The target is a Kirola-like protein from Salvia.

Target sequence: MGKLVSQRNIKWEGDLFNLFLFPYQFAQVAPQTVHSCDILAGSWGTVGSTILWTYNVGGAKNVAKEIVEAIDKKKKSIAYKVIEGDPLKFYSEFKIICEVHESSGHDNLVTYTLEYEKRNVESPEPTGFMDLLLHQFSKEVDDCSHRLQPN

Starting binder: MSREEREEEEAEAEEEVLELMRELTREYERKTGNEAYVILSEDEDEKTVSITLYDGDDDTKIKSATQSVSSGENYYYYFLYFLKYFFYSLFYNQ

Predicted complex (target, then binder):
Amino acid sequence: MGKLVSQRNIKWEGDLFNLFLFPYQFAQVAPQTVHSCDILAGSWGTVGSTILWTYNVGGAKNVAKEIVEAIDKKKKSIAYKVIEGDPLKFYSEFKIICEVHESSGHDNLVTYTLEYEKRNVESPEPTGFMDLLLHQFSKEVDDCSHRLQPN
Amino acid sequence: MSREEREEEEAEAEEEVLELMRELTREYERKTGNEAYVILSEDEDEKTVSITLYDGDDDTKIKSATQSVSSGENYYYYFLYFLKYFFYSLFYNQ
């Protein structure tokens, strides 16, 4: 069992936790990282719903099916468990936890936690996926906020 | 110490770690003009904890620390120690 924790400040005018809770917006907000986000079962924003993600990792198309494992609205935390797809080529367990810590103004501090079990000794630590969250996805969300600001 | 008291102390240590991570990356950005990020890593199988500071513009590894740990220890105290060492090493070591 392994765990990575990192965090980044993201500028967002709206409710940033709401963006994670209803991720169908990601293809519009972060189109270079997220190609599509489709609900397969359940309802958006509910525990037990399943979501099909198509996303870009270093120019390569990746696919993952995730189940929403937990939502804590007080902590503004949501947990996804990967149940099928490209991450499971390297990991027998792979979970993504996003927690939003609102500060002042439009600044939000987001903590990303990856919990994983390597499928093989040769499987890398998921630092590449953490970089996708921090450098690709979060940067696009931050850049989108600047583009959408009123004058 | 009760279970509830241990959980509260862990939560307090975690919060302090997150605050220090933010402070470290802000100081790096102030000094260099580049974004930074920190990754905390726990490996239960290898019984190690590590922390790495990256330059966010080119993903260069700037500083890293790894320590063997015992089961049952509060890993956040190791991260607090590492973060304070990183601050000293990067900004106050003349």

All structures here are modeled, so every effect on binding is a prediction rather than a measurement.

Problem: The starting binder is the first template. Its M21 rests against target S6 and Q7, Y37 hydrogen-bonds to target D131 and touches L134, and S41 hydrogen-bonds to target E125. What follows from the swaps M21→Q, Y37→N and S41→N?

Solution: Predicted affinity is far lower, and no reliable bound structure emerges. Lost nonpolar packing may contribute, but no single swap can be blamed.

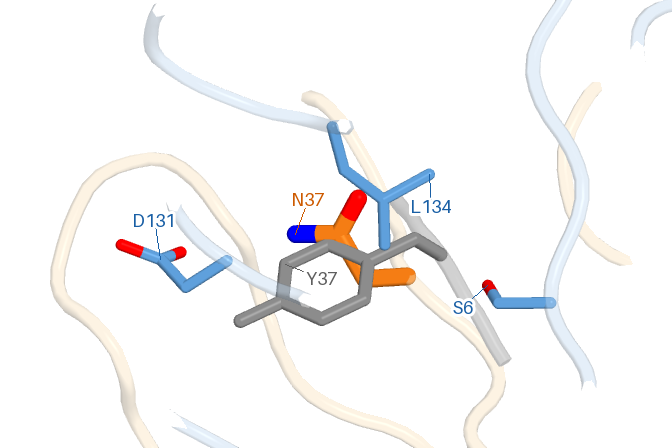
Y37→N overlaid on the template's pose near target S6, D131 and L134, with the old side chain gray, the new orange and target residues blue. In every panel, a dashed line is a polar contact in that particular model; some don't hold up in repeat predictions, and the text doesn't count them.

Problem: Binder L40, in the first strand, pairs its backbone with target V5 and packs against it. How does L40→K fare?

Solution: The candidate ranks far worse, with no trustworthy pose. A charge beside nonpolar V5 probably disrupts the strand pairing.

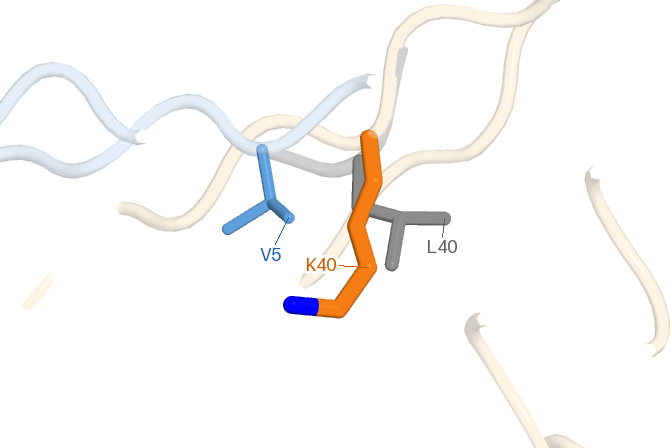
L40→K overlaid on the template's pose beside target V5.

Problem: Binder G56, in a loop, hydrogen-bonds through its backbone to target H135. What does G56→A do?

Solution: Predicted affinity is essentially unchanged. The bond survives, and the added methyl group appears to be tolerated.

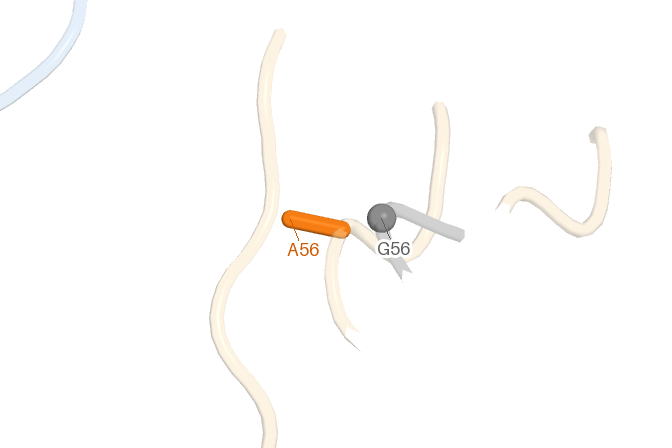
G56→A, with no target residue near enough to draw.

Problem: Binder M21 touches target S6 and Q7, V38's backbone bonds to target S6, and D43 sits near the similarly charged target E125. What about M21→Q, V38→I and D43→Y?

Solution: Together they are predicted to diminish binding. Y43 replaces repulsion with packing on E125 and I38 keeps the backbone bond, but Q21 reaches only Q7. The contacts do not single out a cause.

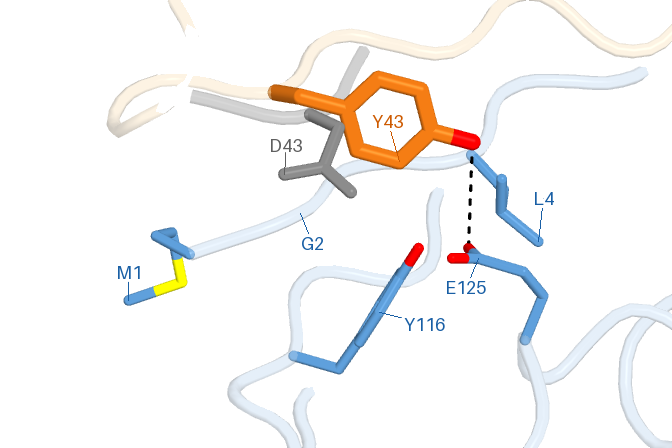
D43→Y near target M1, G2, L4, Y116 and E125.

Problem: Binder I39 nestles against target L4 and M130. What happens with I39→K?

Solution: Predicted affinity is much lower, and the binder cannot be placed with confidence. These greasy neighbors probably offer nothing to compensate for burying a charge.

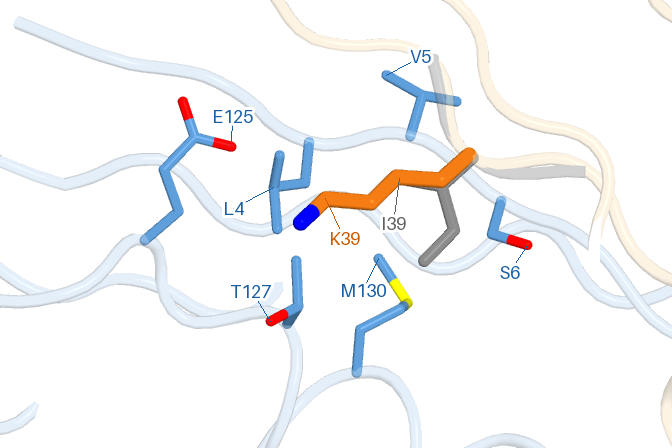
I39→K overlaid on the template's pose near target L4 and M130.

Problem: In the binder's first helix, L18 touches target Q7 and M21 touches S6 and Q7, while strand residue V38 bonds to target S6. How do L18→K, M21→F and V38→G rank?

Solution: Far worse, without a dependable pose. Glycine could loosen the strand, or the helix swaps could fit poorly; the effects cannot be separated.

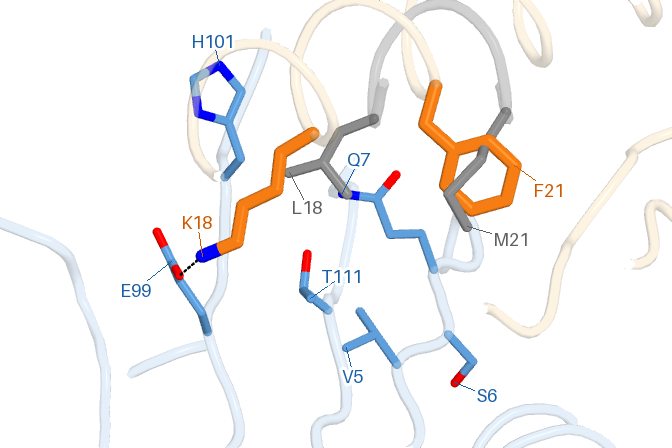
L18→K and M21→F near target V5, S6 and Q7.

Problem: Binder L18 leans on target Q7. What does L18→N do alone?

Solution: The candidate ranks about level with the template. N18 still touches Q7 and adds a hydrogen bond, suggesting that this position need not be hydrophobic.

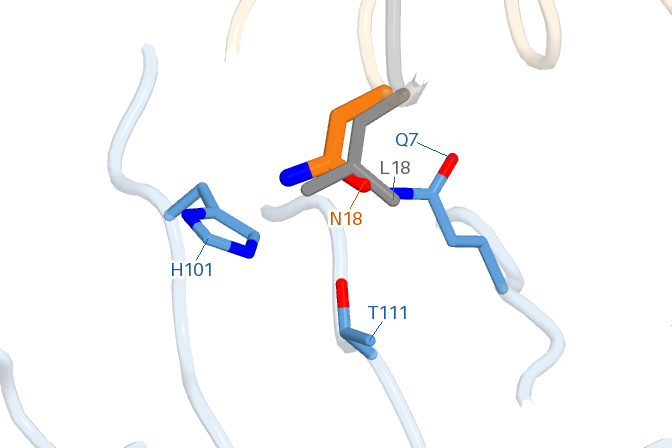
L18→N near target Q7, H101 and T111.

Problem: Binder V38 bonds to target S6, S41 bonds to target E125, and F82, in the second helix, has no lasting target contact. What comes of V38→I, S41→A and F82→L?

Solution: Predicted affinity is higher, and this becomes the template. I38 keeps the backbone bond, A41 only grazes target K3 and L4, and L82 stays off the interface, while binder M21 loses contact with S6. These contacts do not explain the gain.

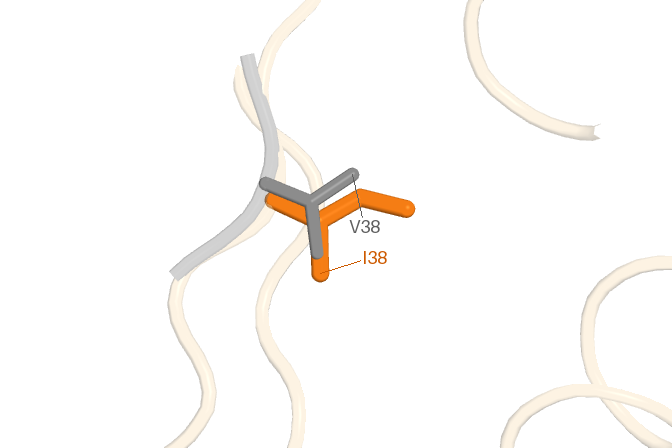
V38→I, with no target residue near enough to draw.

Problem: Binder E42 and E44 pair their backbones with target K3 and M1, respectively, and pack against them. How do E42→Q and E44→Y fare?

Solution: Predicted binding holds steady. Both backbone pairings persist, and Y44 also touches target G2 and K3. Neither negative charge seems essential.

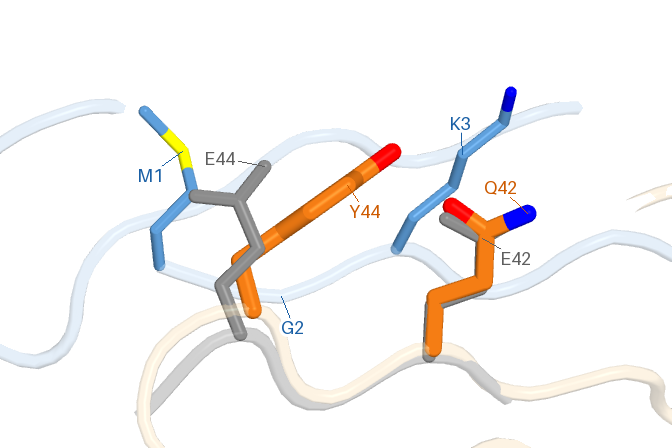
E42→Q and E44→Y beside target M1, G2 and K3.

Problem: Binder I39 packs against target L4 and M130, E42 pairs with target K3, and D59 lies near the likewise negative target D131. What follows from I39→Q, E42→D and D59→E?

Solution: The candidate ranks much worse and yields no convincing complex. A polar residue at 39 is a plausible cause, given the lysine result, though the other swaps may contribute.

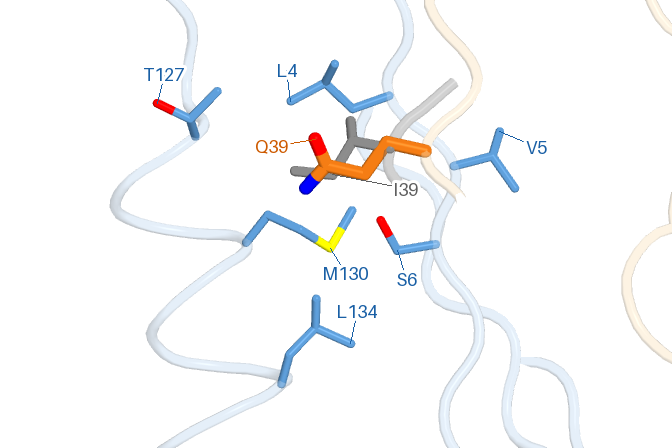
I39→Q near target L4, M130 and L134.

Problem: Binder L18 contacts target Q7. Does L18→M change the prediction?

Solution: Not appreciably. M18 rests on target V5 and T111 instead, apparently exchanging one contact for others of similar value.

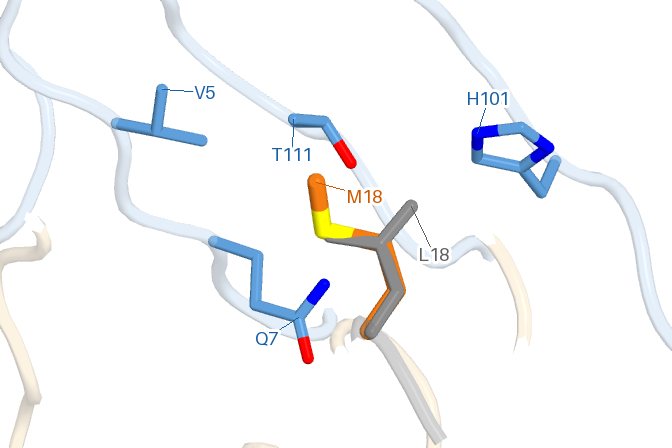
L18→M near target V5, Q7, H101 and T111.

Problem: Binder M21 touches target Q7, and E42 pairs with and packs against target K3. What do M21→L and E42→D do?

Solution: They are predicted to diminish binding sharply. Yet the contacts remain, and D42 even adds a salt bridge to K3, so the interface leaves the drop unexplained. Aspartate's poor fit to strands is one possibility, but L21 could also be responsible.

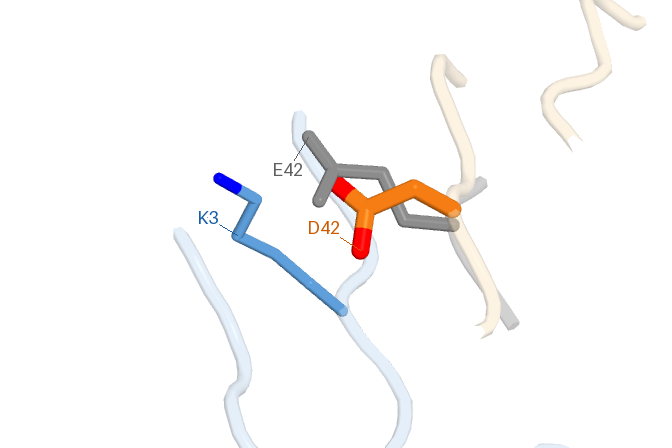
E42→D beside target K3.

Problem: Binder L40 pairs with target V5, A41 grazes target K3 and L4, and D59 sits near target D131. How do L40→I, A41→D and D59→K fare?

Solution: Predicted affinity is lower. I40 preserves the V5 contacts, K59 forms a salt bridge with D131 and touches target H135, and binder E35 gains a salt bridge to target R8. However, D41, now against L4, brings negative charge near target E125, which may outweigh those gains.

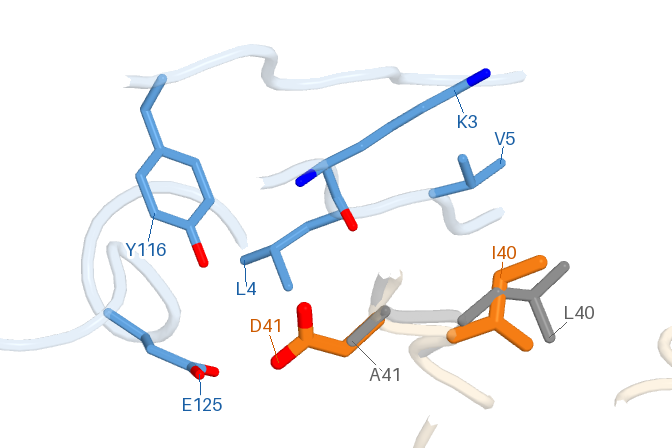
L40→I and A41→D near target L4, V5 and E125.

Problem: Binder D59, in the third strand, shares a negative charge with nearby target D131. What does D59→K do alone?

Solution: It is predicted to boost binding and joins the template. K59 forms a salt bridge with D131 and packs against target H135, likely turning repulsion into attraction. The previous loss therefore points to I40, D41 or both.

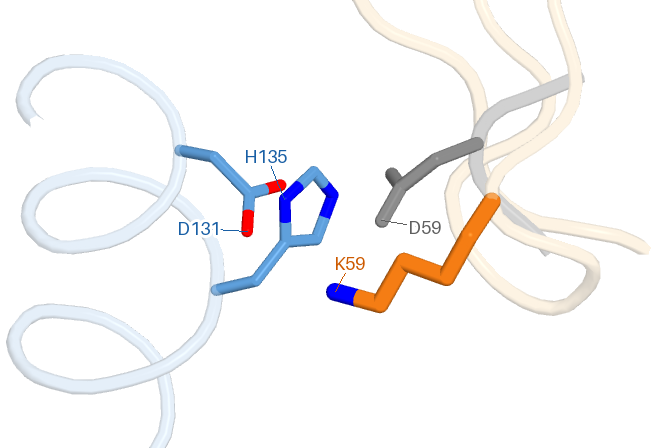
D59→K beside target D131 and H135.

Problem: Binder L40 lies against target V5, and A41 makes only slight contact with target K3 and L4. What about L40→F and A41→Y?

Solution: The candidate ranks far worse, and its pose is unreliable. One or both rings may crowd the paired strands.

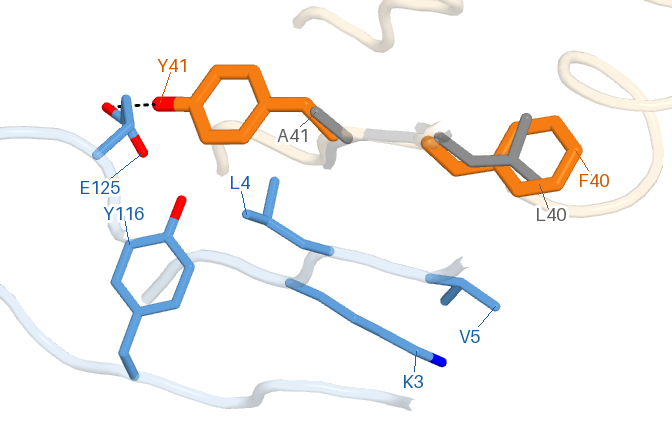
L40→F and A41→Y near target K3, L4, V5 and E125.

Problem: Binder Y37 hydrogen-bonds to target D131 and packs against L134 and H135. What does Y37→K do?

Solution: Predicted affinity is far lower. K37 retains the packing but loses the hydrogen bond and approaches positive target R8, while binder I39 loses contact with target M130. Repulsion and a disturbed hydrophobic contact are likely reasons.

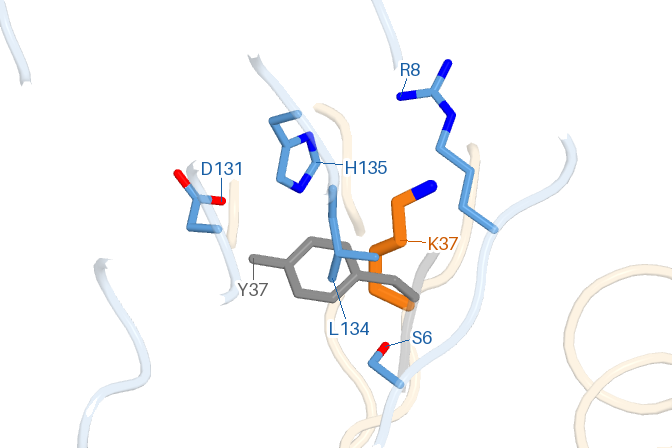
Y37→K near target R8, D131, L134 and H135.

Problem: Binder Y37 contacts target D131, L134 and H135, and I38's backbone bonds to target S6. How do Y37→S and I38→V fare?

Solution: The candidate ranks better and becomes the template. S37 hydrogen-bonds to H135, and V38 keeps the S6 bond. Binder E35 now bonds to and packs against H135, and Y54 reaches target T127, although L40 loses its packing on target V5. A small, neutral residue at 37 may let its neighbors settle against the target helix, but neither swap is tested alone.

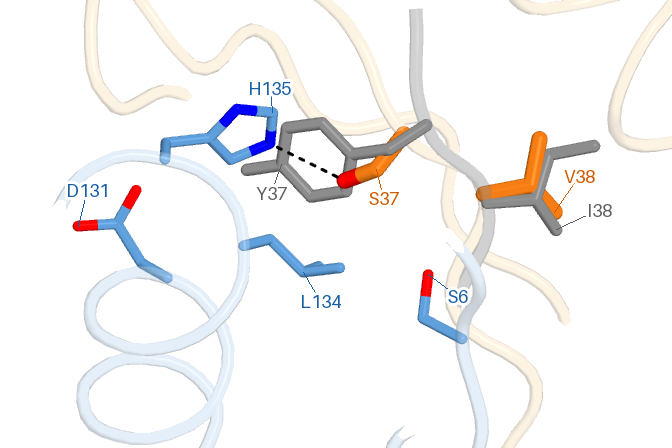
Y37→S and I38→V near target S6, D131, L134 and H135.

Problem: Binder A41 brushes target K3, L4 and E125, G56 brushes target D131 and H135, and K63 has no persistent target contact. What comes of A41→G, G56→A and K63→V?

Solution: Predicted affinity is about the same, so the template stays. A56 packs against H135, G41 grazes K3 and L4, and V63 remains off the interface. Elsewhere, binder L18 loses target Q7, Y54 loses its T127 packing and D131 bond, and D43 nears E125. Gains and losses may cancel.

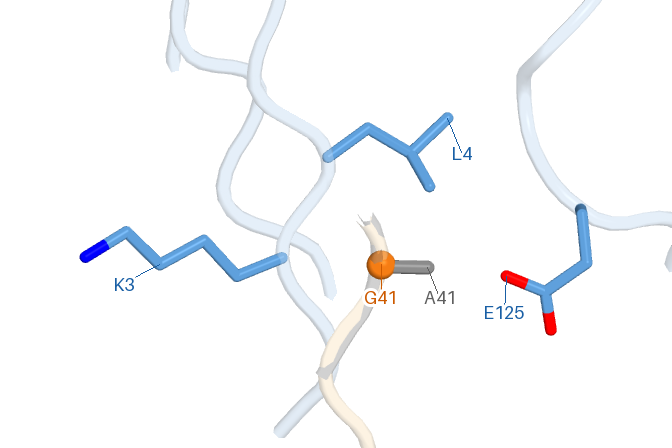
A41→G near target K3, L4 and E125.

The best design carries Y37→S, S41→A, D59→K and F82→L, with position 38 back to valine. It ranks far better than the start, and its interface is confidently predicted.

Final binder: MSREEREEEEAEAEEEVLELMRELTREYERKTGNEASVILAEDEDEKTVSITLYDGDDKTKIKSATQSVSSGENYYYYFLYLLKYFFYSLFYNQ

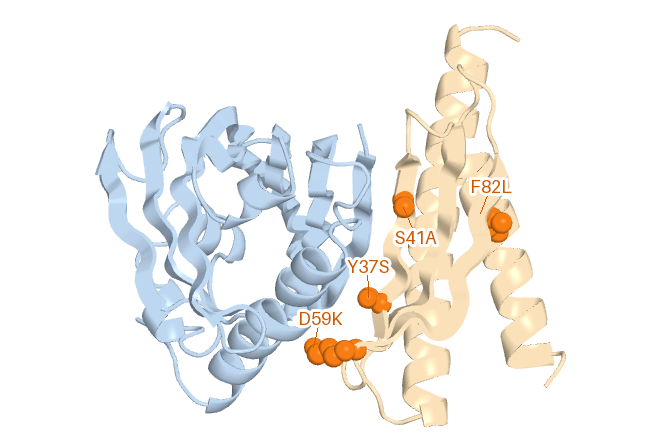
The final complex, with the target pale blue, the binder pale orange and side chains that differ from the start as orange spheres.

The predictions favor a binder that lies along the target's first strand, with backbone bonds from V38, L40, E42 and E44 to target S6, V5, K3 and M1. Binder position 39 calls for a hydrophobic side chain against target L4 and M130, and leucine remains the best-supported choice at 40. Small, uncharged residues appear to suit 41.

Against the target's helix, the models favor lysine at binder position 59 opposite D131. The best design also has S37 and E35 bonding to target H135, E35 pairing with target R8, and Y54 lying across target T127, D131 and H135. Binder positions 18, 44 and 56 tolerate some variation.

The clearest swaps to avoid are lysines at binder positions 37, 39 and 40. Glutamine at 39, aromatic rings at 40 and 41, aspartate at 41 or 42, and replacements for M21 are also suspect, though each appears only alongside other swaps.